# A nanobody against a Streptomyces ArsC/Spx/MgsR family protein

The nanobody covered a helix end and several nearby loops on its target, an ArsC/Spx/MgsR family protein from Streptomyces. Glycines left backbone accessible on this surface, amid many charged side chains. Structures and outcomes were computed rather than measured, with changes in binding reflecting how a predictive model rated each interface.

Target sequence: MEIWINPACSKCRSALTLLDAEGADYTVRRYLEDVPSEDEIREVLGRLGLEPWDITRTSDALAKETGVRDLPREETDGARARWIAHLAAHPKLIQRPIITAEDGTAVVARSEEAVRDALLRSGGAGRE

Starting nanobody: EVQLVESGGGLVQAGGSLRLSCVASGITIEKSRLAWYRQPPGNERDWVATIRPKTANYADSVKGRFTVSRDNAKNTLYLQMNSLEPEDTATYYCWDHHHKIWGQGTLVTVSS

In silico complex, binder last:
């Protein structure tokens, strides 16, 4: 289990507290220090089953400053590539935390339910 | 109940082609967000491709060689694999993002 963390984010701290309380084994990626490549962002989006605009913090002041809201939101390779390049250049705009479970799927873990869901997919197969 | 059943795996020579199938029940594949994953022997499960109603995304390692498609009449998702390499050897799984359901997997072995 890998978790992308901004230590200043309360949702990130809450996710780690829950994982620690459950005795989970995880690795931390401090994505603002160890910035994900465009390929890593593309892969995590595939594991999330989401588009790059779905994980972009568009209400942040940096979103206005960098113009990310003006990028096209078309479901095309070109539009995705431009958004992904923008997130790699401005990683603060990436929504967090992101957990990649042991089964290879990922979730944006901003609720207790989402964190527990990732735990379930890390502790066993085929549970419903 | 949602079920996903993969098939079409087997032994193939390097440079060959293979088409995998994922038959779905309990969901309508036309409107679903589905994915192919693969698990090489002794390794973690890797993302291969995701398909949505209008578009698909691929892992860099398979882009240009693999294509996802669907047949809505048969409620079946396909993975067309071309120019296969030994590193493509894995058990391939179908995944439903909404119901969080895995198929049982189908083994692909690519010999050199």
């Amino acid at each position: 289990m890998e978790i992308w963390i901004n230590p200043a984010c309360s949702k990130c701290r809450s996710a780690l507290t829950l994982l620690d309380a459950e005795g989970a084994d995880y690795t931390v990626r401090r994505y603002l220090e160890d910035v994900p490549s465009e390929d890593e962002i593309r892969e995590v989006l595939g594991r999330l089953g989401l588009e790059p605009w779905d994980i972009t913090r568009t209400s942040d002041a940096l979103a206005k400053e960098t113009g990310v809201r003006d990028l096209p939101r078309e479901e095309t390779d070109g539009a995705r590539a431009r958004w992904i390049a923008h997130l790699a250049a401005h990683p603060k705009l990436i929504q967090r935390p992101i957990i990649t479970a042991e089964d290879g799927t990922a979730v944006v873990a901003r609720s207790e339910e989402a964190v527990r869901d990732a735990l379930l997919r890390s502790g066993g197969a085929g549970r419903e | 109940e949602v079920q996903l059943v993969e098939s079409g795996g087997g032994l193939v020579q390097a440079g060959g082609s293979l088409r995998l199938s994922c038959v779905a029940s309990g969901i309508t594949i036309e409107k679903s967000r589905l994915a192919w994953y693969r698990q090489p022997p002794g390794n973690e499960r890797d993302w291969v491709a995701t398909i949505r109603p209008k578009t698909a995304n691929y892992a860099d390692s398979v882009k240009g060689r693999f294509t996802v498609s669907r047949d809505n009449a048969k409620n079946t998702l396909y993975l067309q694999m071309n120019s296969l390499e030994p590193e493509d050897t894995a058990t391939y799984y179908c995944w439903d993002h909404h119901h969080k359901i895995w198929g049982q997997g189908t083994l692909v072995t690519v010999s050199s």

Numbering ran sequentially along each chain, without an antibody scheme. Every replacement was made in the binder, starting from the running best.

## The CDR2 loop

The first candidate, N57Y, ranked far lower than the start. Asn57 had packed against and hydrogen-bonded to target Arg80. The tyrosine variant had no reliable pose, so its contacts could not explain the drop.

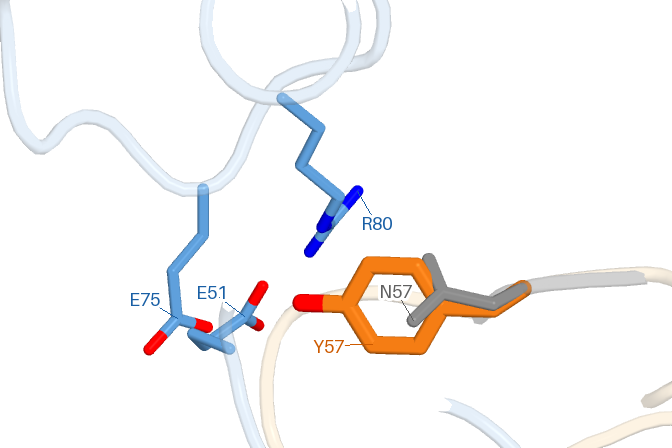
N57Y laid onto the earlier pose near Glu51, Glu75 and Arg80, with the old side chain gray, the new one orange and target residues blue. These views use one predicted model apiece and draw its polar contacts as dashes; the description keeps to bonds found in a majority of the models.

P53T was expected to enhance affinity and became the running best. Pro53 had made no steady contact, and threonine only grazed target Glu75, while binder Thr55 lost its packing against target Glu75 and Arg80. Removing proline's ring may have relaxed the loop, but the contacts alone did not explain the gain.

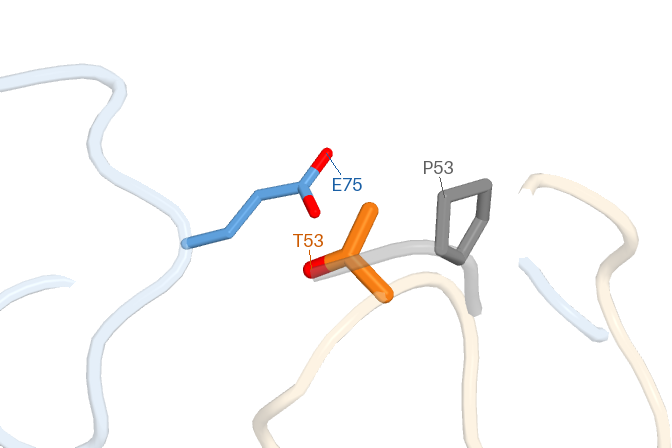
P53T beside target Glu75.

With N57E, the ranking stayed about level. Glutamate traded packing on target Arg80 for packing and a salt bridge with target Arg42. Binder Asp46 gained a salt bridge to target Arg47 but approached the like-charged target Glu43, so gains and costs may have cancelled.

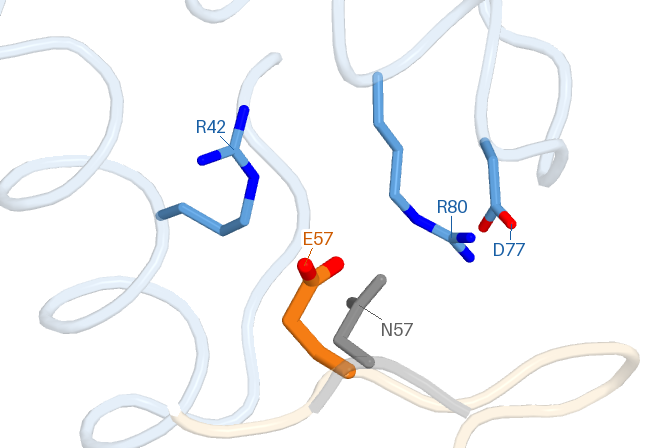
N57E with target Arg42, Asp77 and Arg80.

N57Q left predicted affinity essentially unchanged. The longer amide rested against target Arg80 just as asparagine had.

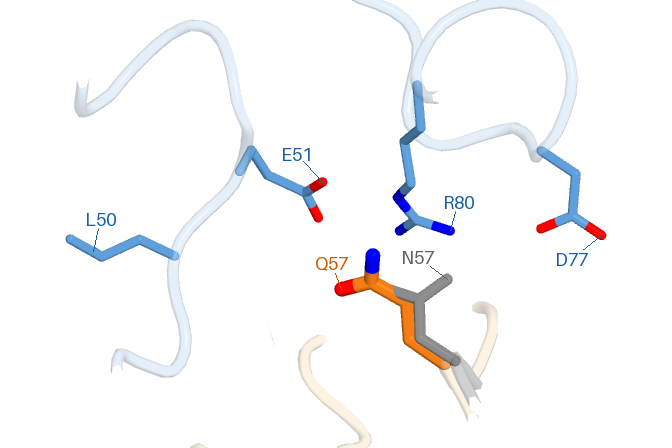
N57Q among target Leu50, Glu51, Asp77 and Arg80.

T53Y ranked lower. Like threonine, the ring only brushed target Glu75, and binder Asn57 lost its packing on target Arg80. The added bulk apparently disturbed a neighbor without finding a partner, and Thr53 stayed.

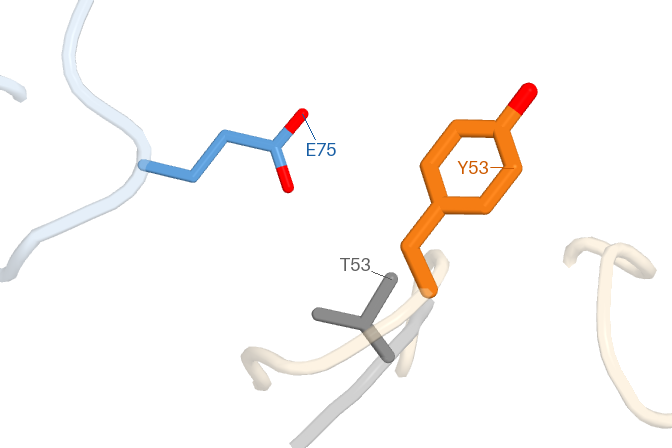
T53Y near target Glu75.

## The Gly46 patch and the flanking loops

Together, T50W and K100T ranked about the same as the running best. Tryptophan exchanged a hydrogen bond to the target's Gly46 backbone for packing on target Gly46, Gly49, Leu50 and Glu51. Threonine gave up Lys100's salt bridge to target Asp117, and framework contacts shifted. The broader packing may have offset that loss, but neither replacement was kept.

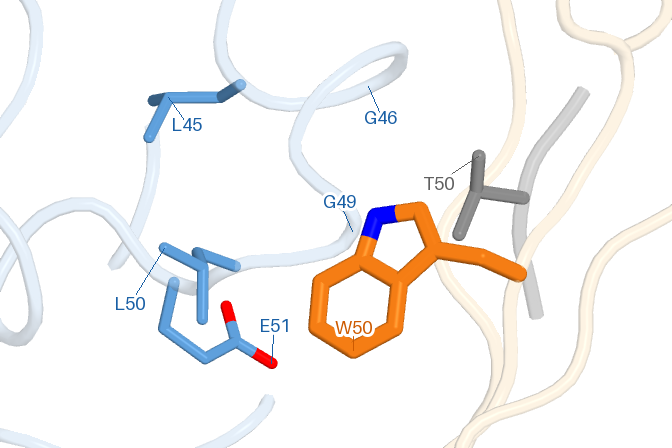
T50W against target Leu45, Gly46, Gly49, Leu50 and Glu51.

Pairing A56T with N57R was expected to reduce affinity sharply. Position 56 lost its faint touch on target Asp77. Arg57 formed a salt bridge with target Glu51 and a hydrogen bond to the target's Leu50 backbone, but lay against target Arg80. Repulsion between the arginines was a plausible cost, though the threonine could also have contributed.

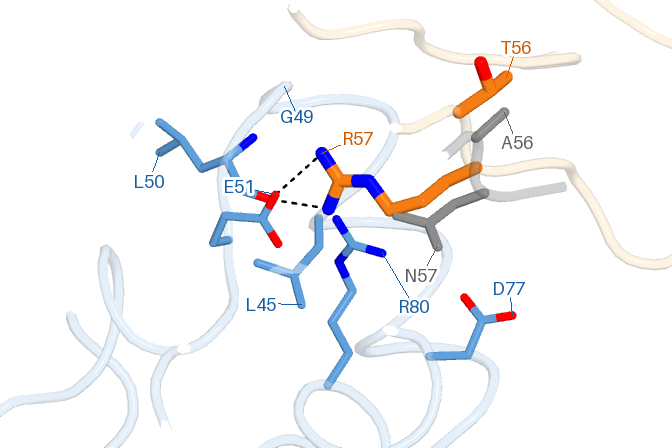
N57R and A56T with target Leu45, Gly49, Leu50, Glu51, Asp77 and Arg80.

H97F, in CDR3, ranked higher and was carried forward. Phenylalanine packed on target Leu48 and Gly49 as histidine had, while framework Tyr37 and Trp47 gained hydrogen bonds to the backbone of target Gly104 and Gly46, respectively. The less polar ring probably suited this patch and helped seat the framework.

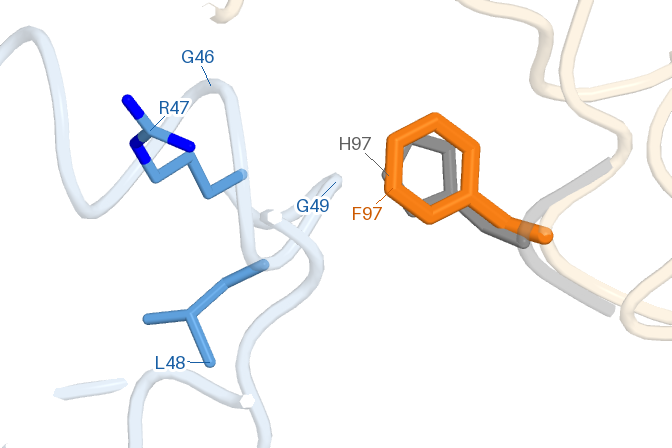
H97F beside target Gly46, Arg47, Leu48 and Gly49.

The candidate combining T53V and Y58P ranked lower. In the running best, Thr53 now hydrogen-bonded to target Glu75, which valine, lacking a hydroxyl, could not do. Proline lost Tyr58's light contact with target Arg42, and binder Trp47 lost its bond to target Gly46. Either replacement could have been responsible.

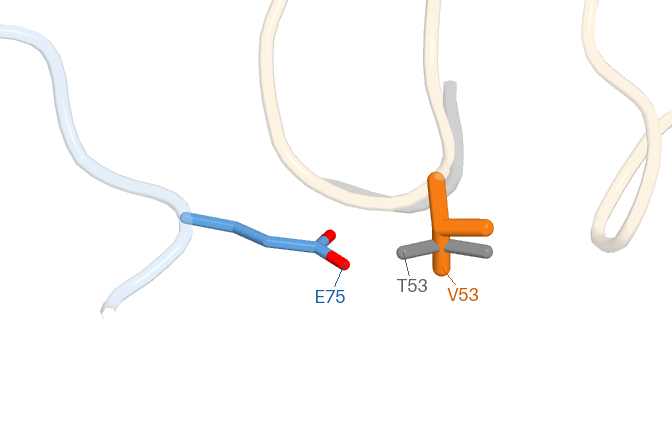
T53V next to target Glu75.

Predicted affinity fell steeply with T50S and K100N. Serine preserved the hydrogen bond to target Gly46, but asparagine lost Lys100's salt bridge to target Asp117 and its packing on target Asp117 and Arg121. Binder Trp102 also lost its hydrogen bond to target Asp103. The contacts pointed toward position 100 without isolating it.

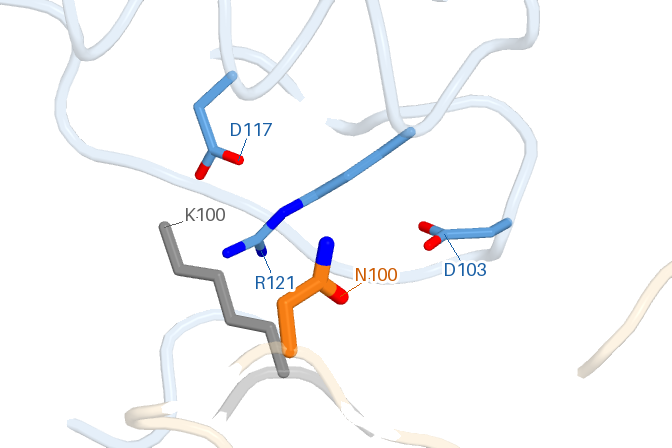
K100N near target Asp103, Asp117 and Arg121.

## CDR2 between target Glu51 and Arg80

R52K with T55Y made little difference to the ranking. The salt bridge from position 52 moved from target Glu51 to target Asp54. Tyrosine packed on target Glu75 and Thr76 and bonded to target Arg80 through its backbone, but lost Thr55's hydrogen bond to the Glu75 backbone. This looked like an even exchange, and the running best stood.

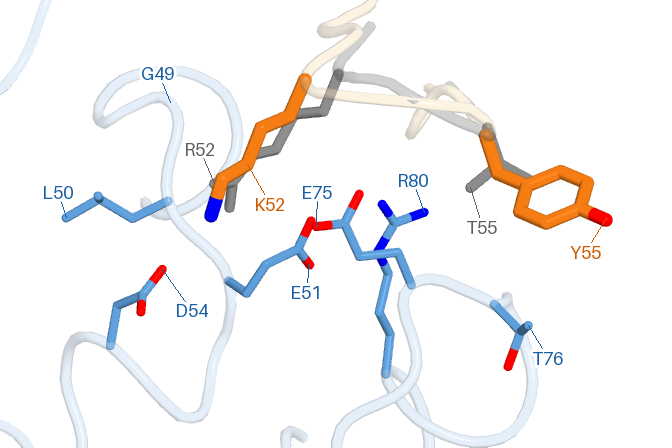
R52K and T55Y with target Gly49, Leu50, Glu51, Asp54, Glu75, Thr76 and Arg80.

R52N together with N57Y was expected to enhance affinity, and both entered the running best. Asn52 swapped the salt bridge for hydrogen bonds to target Glu51 and the target's Leu50 backbone. Where Asn57 had by now only skimmed target Arg80, Tyr57 packed on target Arg42, Leu45, Gly46 and Arg80 and hydrogen-bonded to the backbone of target Leu45, Gly46 and Leu50. The backbone of binder Thr53 and Lys54 also engaged target Glu75.

N57Y alone had ranked far lower, so context mattered. The shorter residue at 52 may have made room for the ring, although Thr53 and Phe97 had also arrived since then.

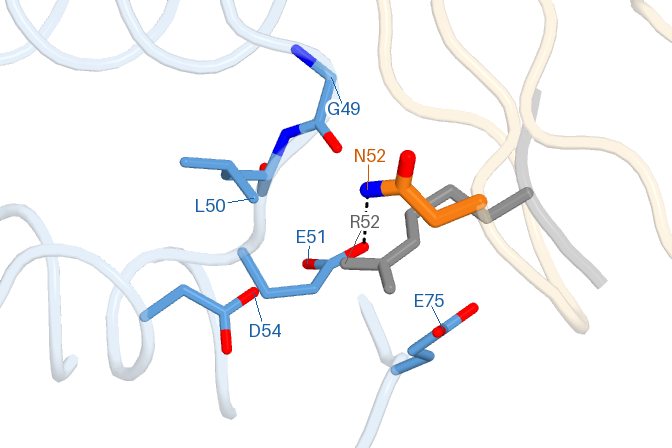
R52N among target Gly49, Leu50, Glu51, Asp54 and Glu75.

## CDR3 and the helix beside CDR2

K100H ranked lower. Histidine hydrogen-bonded to target Asp117 but lacked lysine's salt bridge and its packing on target Asp117 and Arg121. Lysine's reach and charge seemed worth more than relief from the nearby positive Arg121.

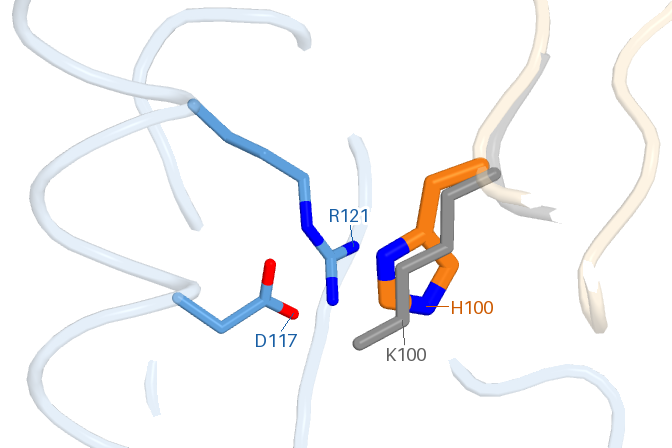
K100H with target Asp117 and Arg121.

No clear change in affinity was expected from W95Y. The smaller ring kept tryptophan's packing on target Thr105 and lost that on target Arg121, which suggested the latter contact was dispensable. Trp95 was retained.

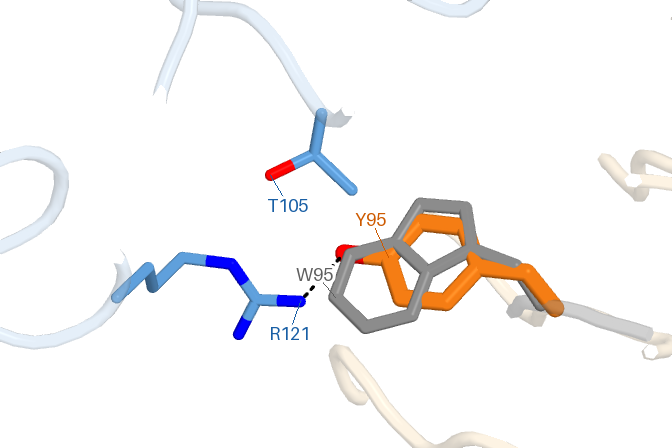
W95Y beside target Thr105 and Arg121.

A large drop in rank followed T50Y with K100L. Tyrosine packed on target Gly46 and Gly49 but lost Thr50's hydrogen bond to Gly46, and leucine could not form the salt bridge to target Asp117. Binder Asn52 and Thr53 also lost backbone-mediated bonds to target Leu50 and Glu75. Both sites lost polar contacts, so the cost could not be assigned to one.

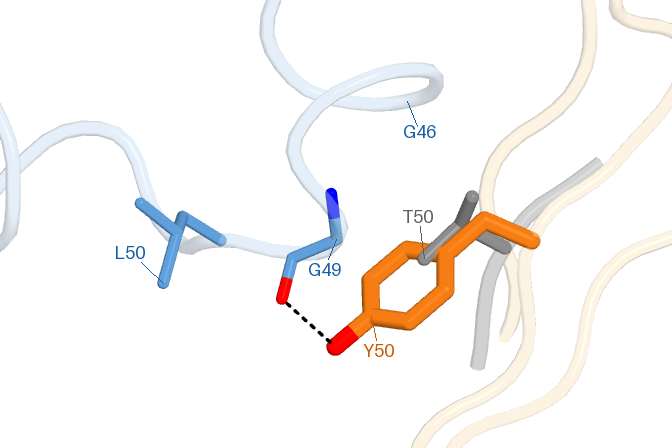
T50Y against target Gly46, Gly49 and Leu50.

T55H plus Y57S was expected to reduce affinity greatly. His55 still engaged target Arg80 but lost the bond to the target's Glu75 backbone. Serine retained only a slight touch on target Gly46 in place of tyrosine's extensive packing and hydrogen bonds, and neighboring CDR2 bonds disappeared. Removing the ring was the likelier cause, though it was not tested alone.

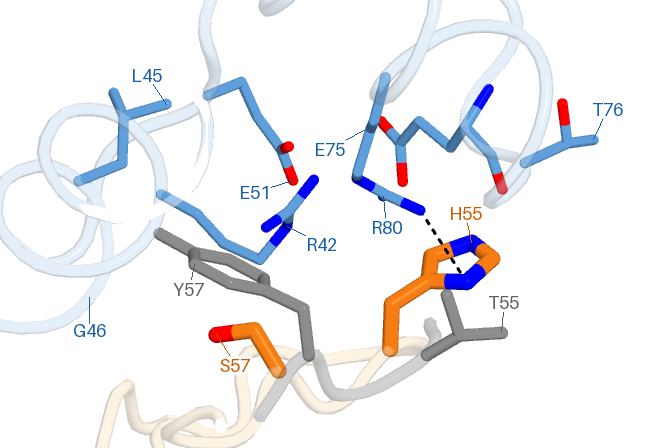
Y57S and T55H with target Arg42, Leu45, Gly46, Glu51, Glu75, Thr76 and Arg80.

F97E ranked below the running best. Phenylalanine had been packing on target Arg47, Leu48 and Gly49, whereas glutamate hardly reached target Leu48 and Arg121. The framework hydrogen bonds gained with H97F vanished, again suggesting that this site preferred a nonpolar ring.

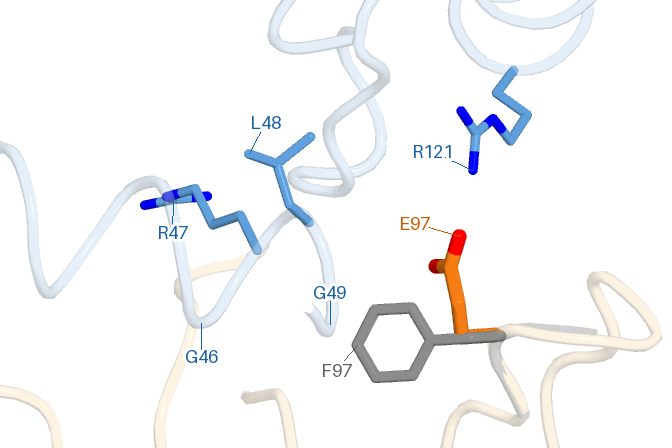
F97E near target Gly46, Arg47, Leu48, Gly49 and Arg121.

## The whole interface

The best design carried R52N, P53T, N57Y and H97F. It ranked far higher than the start, with a confidently predicted interface.

Final nanobody: EVQLVESGGGLVQAGGSLRLSCVASGITIEKSRLAWYRQPPGNERDWVATINTKTAYYADSVKGRFTVSRDNAKNTLYLQMNSLEPEDTATYYCWDFHHKIWGQGTLVTVSS

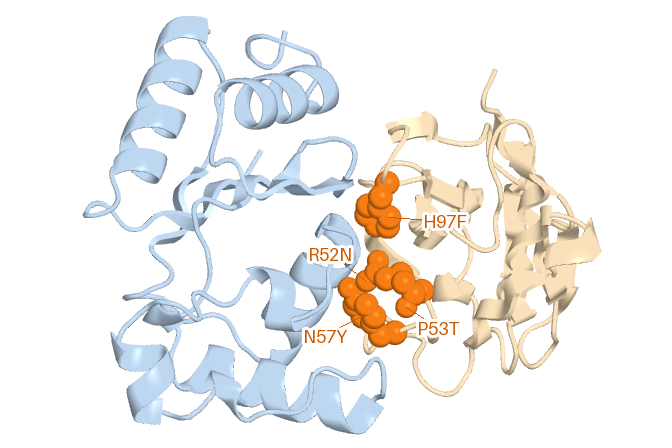
The final complex, with the target pale blue, the binder pale orange and the side chains that differ from the start as orange spheres.

The predictions favored aromatic side chains on the target's Arg42 to Leu50 stretch: phenylalanine at binder position 97, framework Trp47, and tyrosine at 57 when accompanied by Asn52, Thr53 and Phe97. Around these, they favored small polar residues, with binder Thr50 bonding to target Gly46, Asn52 to target Leu50 and Glu51, and Thr53 and Thr55 to target Glu75. On the other flank, binder Lys100 suited target Asp117, while either tryptophan or tyrosine at 95 served against target Thr105.

The predictions argued against a bulky ring at 53, a negative charge at 97 and, less certainly, arginine or serine at 57. Replacing Lys100 usually accompanied a lower rank, except alongside Trp50. New salt bridges did not by themselves improve predicted affinity, and the final design relied largely on close packing and hydrogen bonds to the target's exposed backbone.